Student: The target is the bacterial UPF0367 protein Pro_0144: MYLIELALKLSPLPLSVQRKKLEDAKALYNQLKESLKKGDPRLLEISCEQVEDKKIAVLVSEVLAVQMYEKTAGAGGNRRPGFSFDE

The starting design is an antibody Fv: VH: QVQLVQSGAEVKKPGSSVKVSCKASGGTFSYVAISWVRQAPGQGLEYLGYIDVSTDIANYNEKFKGRVTITADKSTSTAYMELSSLRSEDTAVYYCARTVKSKGLFDFALDVWGQGTMVTVSS VL: DVVMTQSPLSLPVTLGQPASISCRSSQSDEDGVLDLFLNWFQQRPGQSPRRLIYKASNRDSGVPDRFSGSGSGTDFTLKISRVEAEDVGVYYCMQALTFPRTFGQGTKLEIK

Modelled complex:
């Protein structure tokens, strides 16, 4: 399971969606990168594969960053992926 | 069976505008993107832009920004492309094509195309 | 804009013989995802384009199995194992990852 996170300019809470396959996560991450680079489309609507009815709609101009990482089930480590100020 | 049926051929003078319609039948219209592509006589394919019908947001190729407007009417399952300030270089066949949203994404693979609308701009 | 370069631009083929068309993208593909957004279209004389291949290698419904697509990174190929008379037309690749979507120049396939 892979997590795609969007950091927002005006909110401390990131938005996220999940993809089951790495291929699909890479596709979404690269589509988001292209959108941030071009500043379009103005609005994106994205669904989540893990939470059936979860959709997010985001203004591209309000996204600071996008991250992709594999969701680690129950494993403890020295690092916490995602948008964090602590390591 | 999904079909896109476009409005008929148009002959226009330079400086005028044209509005081409693209009516969808045989499938959903609420979760599609309608793209517009043109082809000048004897030339290749050129992408103009699209509209995401679910959000009603259009996105335009910068080459045509300021001259092209793409809209959709859910009640009639019809998309429109309007091109203004026409020049002779705008003489082309204009196609609409669709993409269906899958897993909340458009892949823009353009799975269904309209029959095309010839727009001739002559002085 | 991303440039898609097709080769050859003109392809005369003897009936029953194989044909091969290449397509290269000017964009980098460091994450290996461009194939997910690489499409091939056929335009027969006087007709609108028809999708043949999506995601670089998947045949669309109703497309004969003599058509196949392959490739990865920035280099892609469309092959026709045995050319038939109905295959005459222009073939375009298209990338759909980067906006605007961009097409190759087209390859005109003709029977010798």

How does it sit on the target?

Tutor: Every structure and binding outcome here comes from a model's prediction, with nothing measured experimentally. Residues are numbered sequentially along each chain.

The light chain lies along a target helix, with CDR-L1 and CDR-L3 covering the stretch from E23 to E34. Heavy CDR-H2 meets target D40 in a loop and L43 in a strand. Heavy CDR-H3 reaches both helix and strands, pairing its K101 with target E45 and its K103 with target D24 and E49. This design is the first incumbent, the one to beat.

Student: What happens with heavy T55D and light F99K?

Tutor: Predicted affinity is far lower. Heavy T55 in CDR-H2 rests against target L43, while light F99 in CDR-L3 only grazes target K38 and D40. The mutant has no reliable placement. Aspartate may be a poor neighbor for leucine, but either mutation could be responsible.

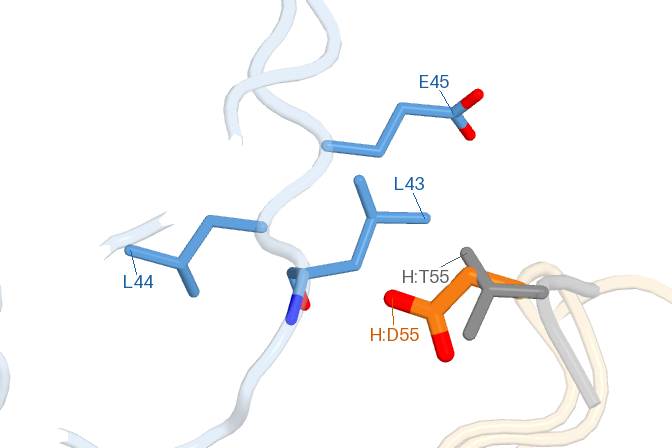
Heavy T55D is overlaid on the earlier design's pose, with the old side chain gray, the new one orange, and target L43, L44 and E45 blue. In every panel, a dashed line is a polar contact in that particular model; the description keeps to bonds found in a majority of the models.

Student: What about light V33N?

Tutor: It is predicted to weaken binding greatly. This CDR-L1 valine lies against target K26 and N30, and with asparagine the model cannot settle on a complex. The spot probably suits a compact nonpolar group that can lean on the lysine's carbon chain.

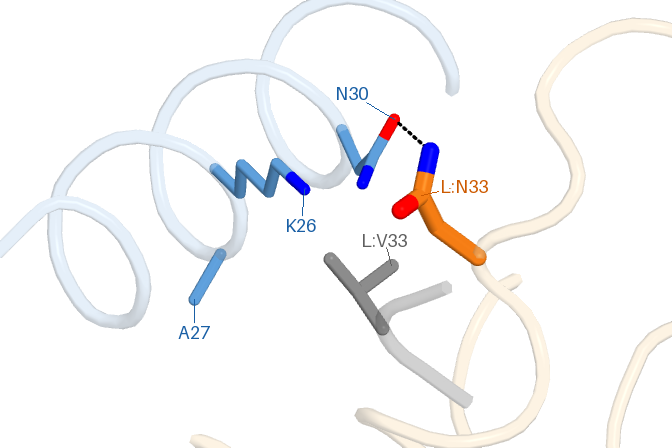
Light V33N is shown with target K26, A27 and N30.

Student: How does heavy L105I fare?

Tutor: It is computed to be favorable, and this design becomes the incumbent. The CDR-H3 leucine touches target L28, whereas isoleucine touches Q31. Heavy K103 also gains packing against target D24, though it and heavy G104 give up backbone hydrogen bonds to target S47. Branching nearer the backbone may fit the helix better.

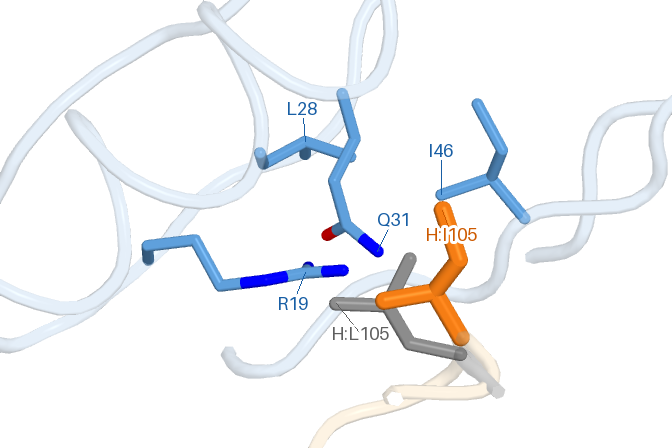
Heavy L105I appears among target R19, L28, Q31 and I46.

Student: And heavy G104H with light F37L?

Tutor: That design is much less likely to bind, by the model. Heavy G104 still has a main-chain hydrogen bond to the backbone of target S47, and light F37 in CDR-L1 covers target A27 and Q31. No dependable arrangement emerges afterward. Histidine may crowd the strand, or leucine may cover the helix less well than a ring.

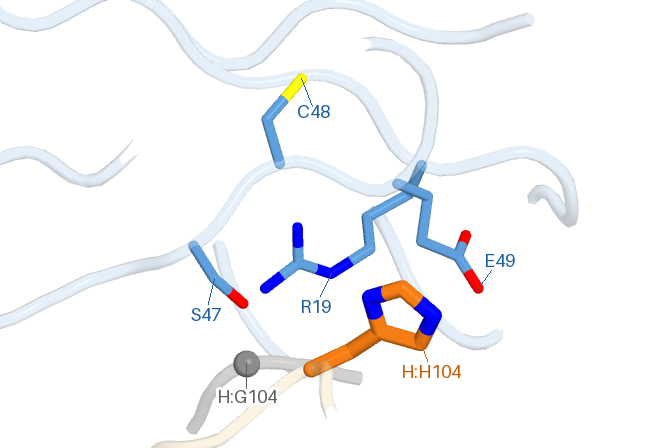
Heavy G104H is drawn beside target R19, S47, C48 and E49.

Student: What do heavy N59R and heavy F106S do?

Tutor: They are predicted to weaken binding. In CDR-H2, heavy N59 hydrogen-bonds to target D40, and arginine replaces that with a salt bridge. Heavy 106 keeps its backbone bond to target Q31 as serine. The lost bonds to target S47 return, but packing against target D24 and E34 goes. A new charge pair does not guarantee a net gain.

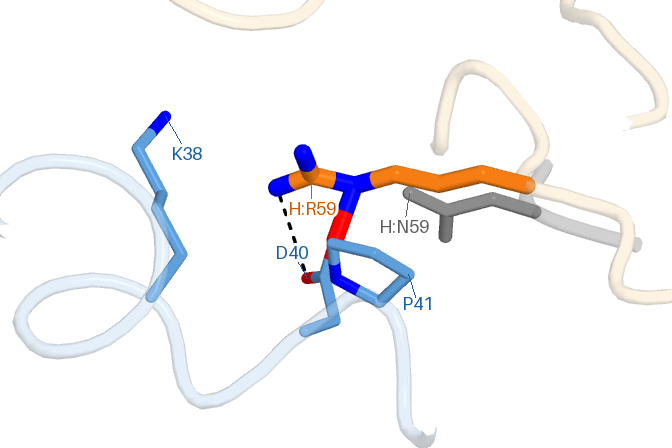
Heavy N59R is shown with target K38, D40 and P41.

Student: How about heavy K103R and light F37V?

Tutor: This is expected to be a far weaker binder. Heavy K103 bridges target D24 and E49 and has a backbone hydrogen bond with R19; its replacement's contacts are too uncertain to describe. Arginine keeps the charge but changes the shape, while valine removes the light-chain ring over target A27 and Q31. Either could matter.

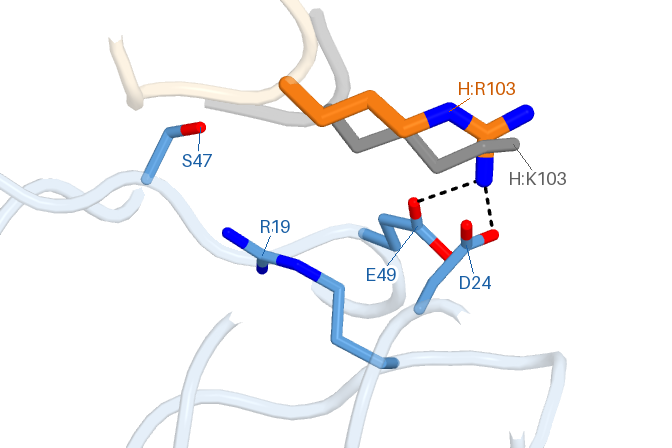
Heavy K103R appears with target R19, D24, S47 and E49.

Student: What comes of heavy K103Y with light V33D?

Tutor: The pair is computed to be highly unfavorable, and the model finds no convincing fit. Tyrosine cannot form the lysine's salt bridges to target D24 and E49. Aspartate puts a charge where valine meets target K26 and N30, plausibly repeating the problem with asparagine there.

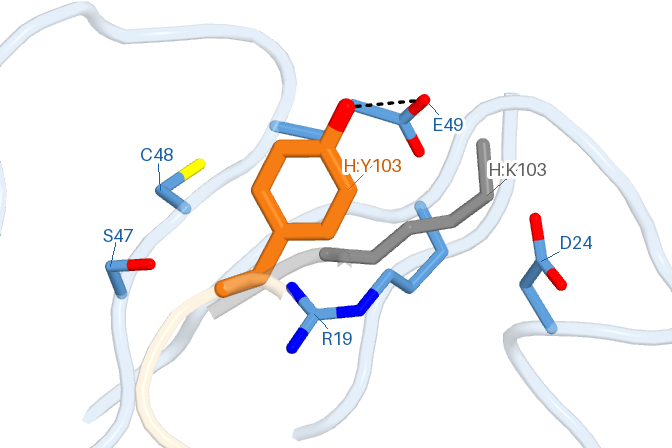
Heavy K103Y is drawn with target R19, D24, S47, C48 and E49.

Student: What does heavy N59R do alone?

Tutor: Predicted affinity is much lower than the incumbent's. Again a hydrogen bond to target D40 becomes a salt bridge, and light T98 loses its packing against target E34. The longer side chain may shift how the antibody sits. The contacts do not explain why the penalty is milder alongside heavy F106S.

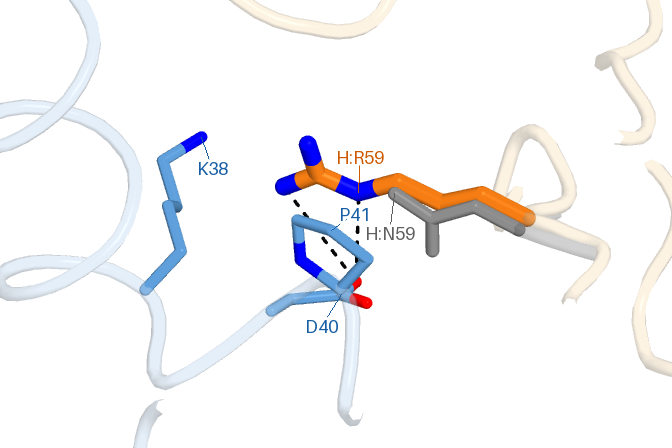
Heavy N59R appears beside target K38, D40 and P41.

Student: And heavy N59R with heavy K103D?

Tutor: Together they are predicted to weaken binding sharply, leaving no trustworthy pose. Aspartate would face target D24 and E49, the lysine's former partners, so repulsion is plausible. However, the arginine near target D40 is already very costly alone.

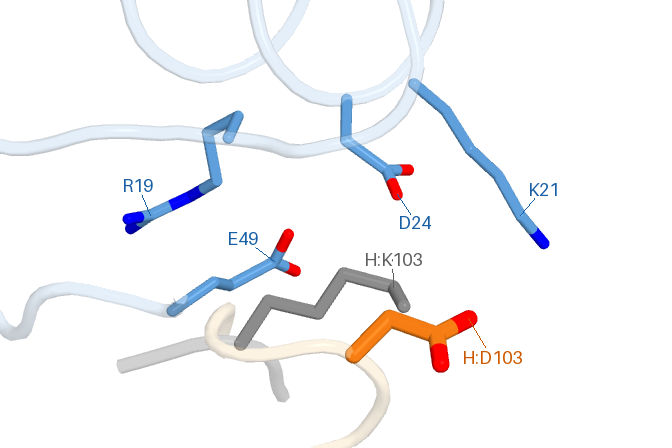
Heavy K103D is shown with target R19, K21, D24 and E49.

Student: What about heavy K103Q and light F99E?

Tutor: By the model, this design is far less likely to bind, and its position is unresolved. Glutamine is long and polar but offers target D24 and E49 no positive charge. Glutamate, replacing a ring in marginal contact, may also be unwelcome near target D40.

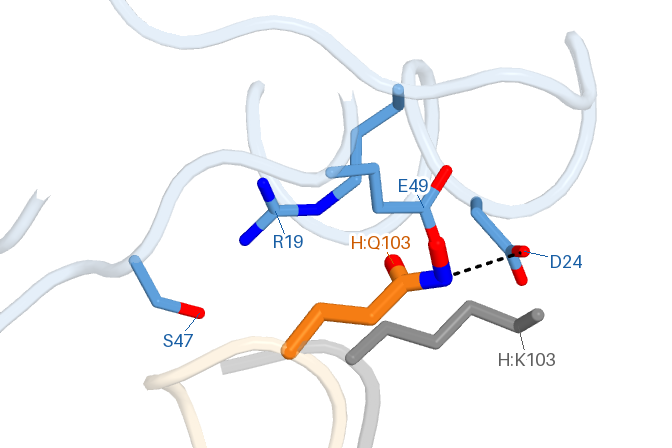
Heavy K103Q is drawn among target R19, D24, S47 and E49.

Student: How do heavy F106M and light F99H turn out?

Tutor: They are computed to be unfavorable. Histidine presses against target D40 and hydrogen-bonds to it, where phenylalanine hardly reaches, and methionine preserves the backbone bond to target Q31. Heavy CDR-H3 gains contacts with target I46 and S47, but its K103 loses the salt bridge and packing with target D24. That loss may outweigh the gains.

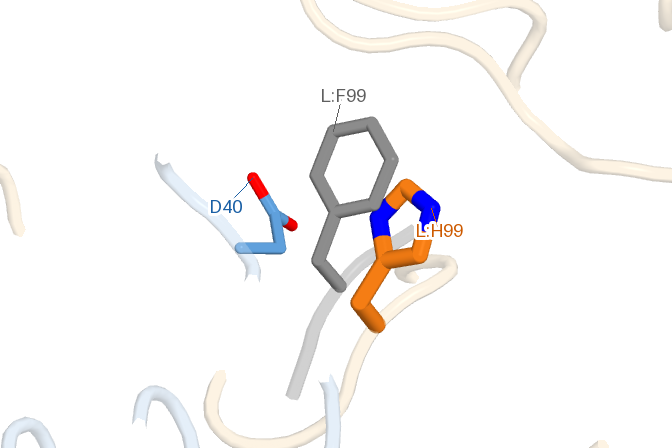
Light F99H is shown with target D40.

Student: What happens with light D31H and light T98K?

Tutor: A much weaker binder is expected. In the incumbent, light D31 in CDR-L1 hydrogen-bonds to target N30 and pairs with K33, while light T98 in CDR-L3 hydrogen-bonds to target E34. The mutant cannot be placed with confidence. Losing the negative charge may hurt, or lysine may be too long despite the nearby glutamate.

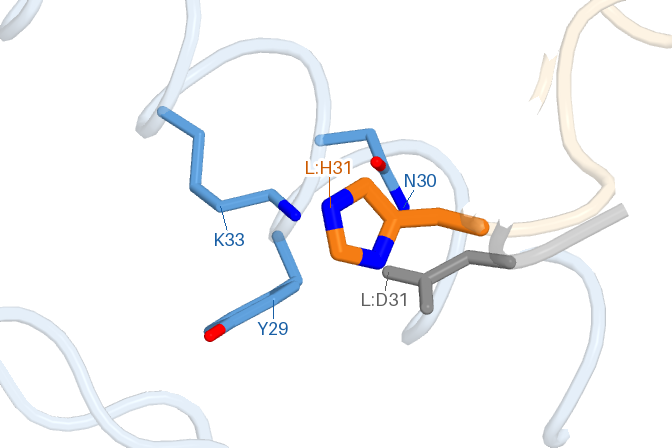
Light D31H is overlaid on the earlier design's pose beside target Y29, N30 and K33.

Student: And heavy T55L with light T98A?

Tutor: These are predicted to strengthen binding, and both join the incumbent. Heavy T55 touches target L43 and E45; leucine keeps those and reaches L44 too. Alanine gives up the hydrogen bond to target E34 and scarcely contacts it. Broader nonpolar coverage of the strand is a plausible reason, though neither mutation is seen alone.

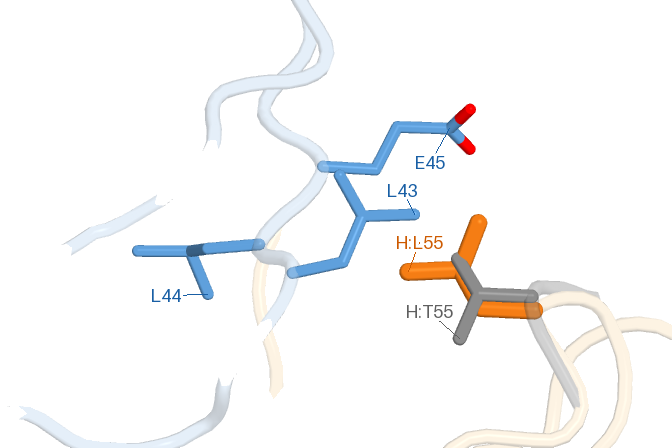
Heavy T55L appears with target L43, L44 and E45.

Student: What do heavy I57V and heavy S102T do?

Tutor: Predicted affinity is higher, making this the incumbent. Valine in CDR-H2 rests on target L43 just as isoleucine does, and heavy 102 in CDR-H3 has no lasting target contact in either form. The contacts leave this gain unexplained.

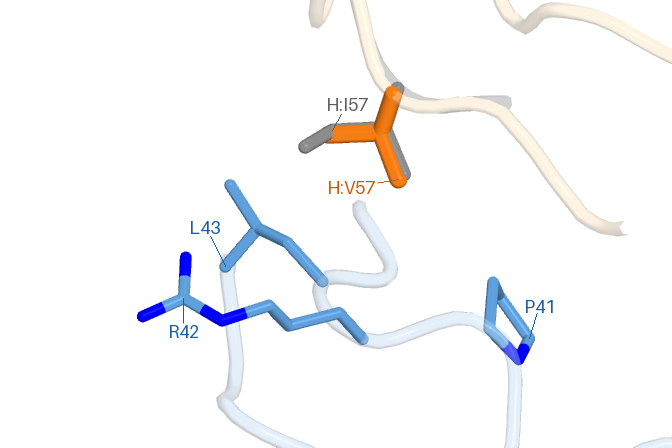
Heavy I57V is drawn beside target P41, R42 and L43.

Student: How does heavy F106G fare?

Tutor: It is predicted to weaken binding. The backbone bond to target Q31 survives, and heavy I105 gains contact with target L28. However, heavy K101 loses its salt bridge to target E45, and light D31 its packing against target N30. Glycine may loosen CDR-H3, so a side chain can matter even where the backbone makes the contact.

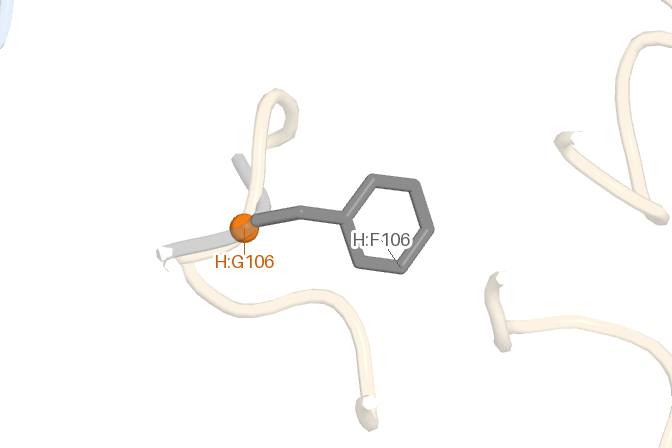
Heavy F106G is shown with no target residue near enough to draw.

Student: Which design is best overall?

Tutor: It carries heavy T55L, I57V, S102T and L105I, plus light T98A: VH: QVQLVQSGAEVKKPGSSVKVSCKASGGTFSYVAISWVRQAPGQGLEYLGYIDVSLDVANYNEKFKGRVTITADKSTSTAYMELSSLRSEDTAVYYCARTVKTKGIFDFALDVWGQGTMVTVSS VL: DVVMTQSPLSLPVTLGQPASISCRSSQSDEDGVLDLFLNWFQQRPGQSPRRLIYKASNRDSGVPDRFSGSGSGTDFTLKISRVEAEDVGVYYCMQALAFPRTFGQGTKLEIK

Its predicted affinity is far higher than the starting design's, with moderate confidence in the modelled interface.

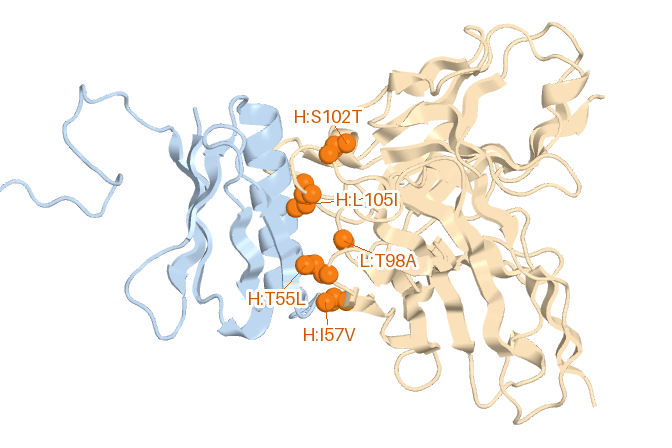
The whole final complex has the target in pale blue, the binder in pale orange, and side chains that differ from the start as orange spheres.

Student: What does this target want from a binder?

Tutor: The predictions favor lysines at heavy 101 and 103, facing target E45, D24 and E49, although every replacement of K103 comes with a second mutation. They favor aliphatic side chains at heavy 55 and 57 over target L43, and isoleucine at heavy 105 against target Q31. Target D40 is better served by asparagine than arginine at heavy 59.

Along the target helix, they favor keeping nonpolar light V33, L36, F37 and L97, with light D31 bonding to target N30. Light 98 can be small, and in the best design light Q27 hydrogen-bonds to target E34.

The clearest things to avoid are asparagine at light 33, arginine at heavy 59 and glycine at heavy 106. Paired mutations also suggest caution about enlarging heavy G104, shrinking light F37 or putting a charge at light 99.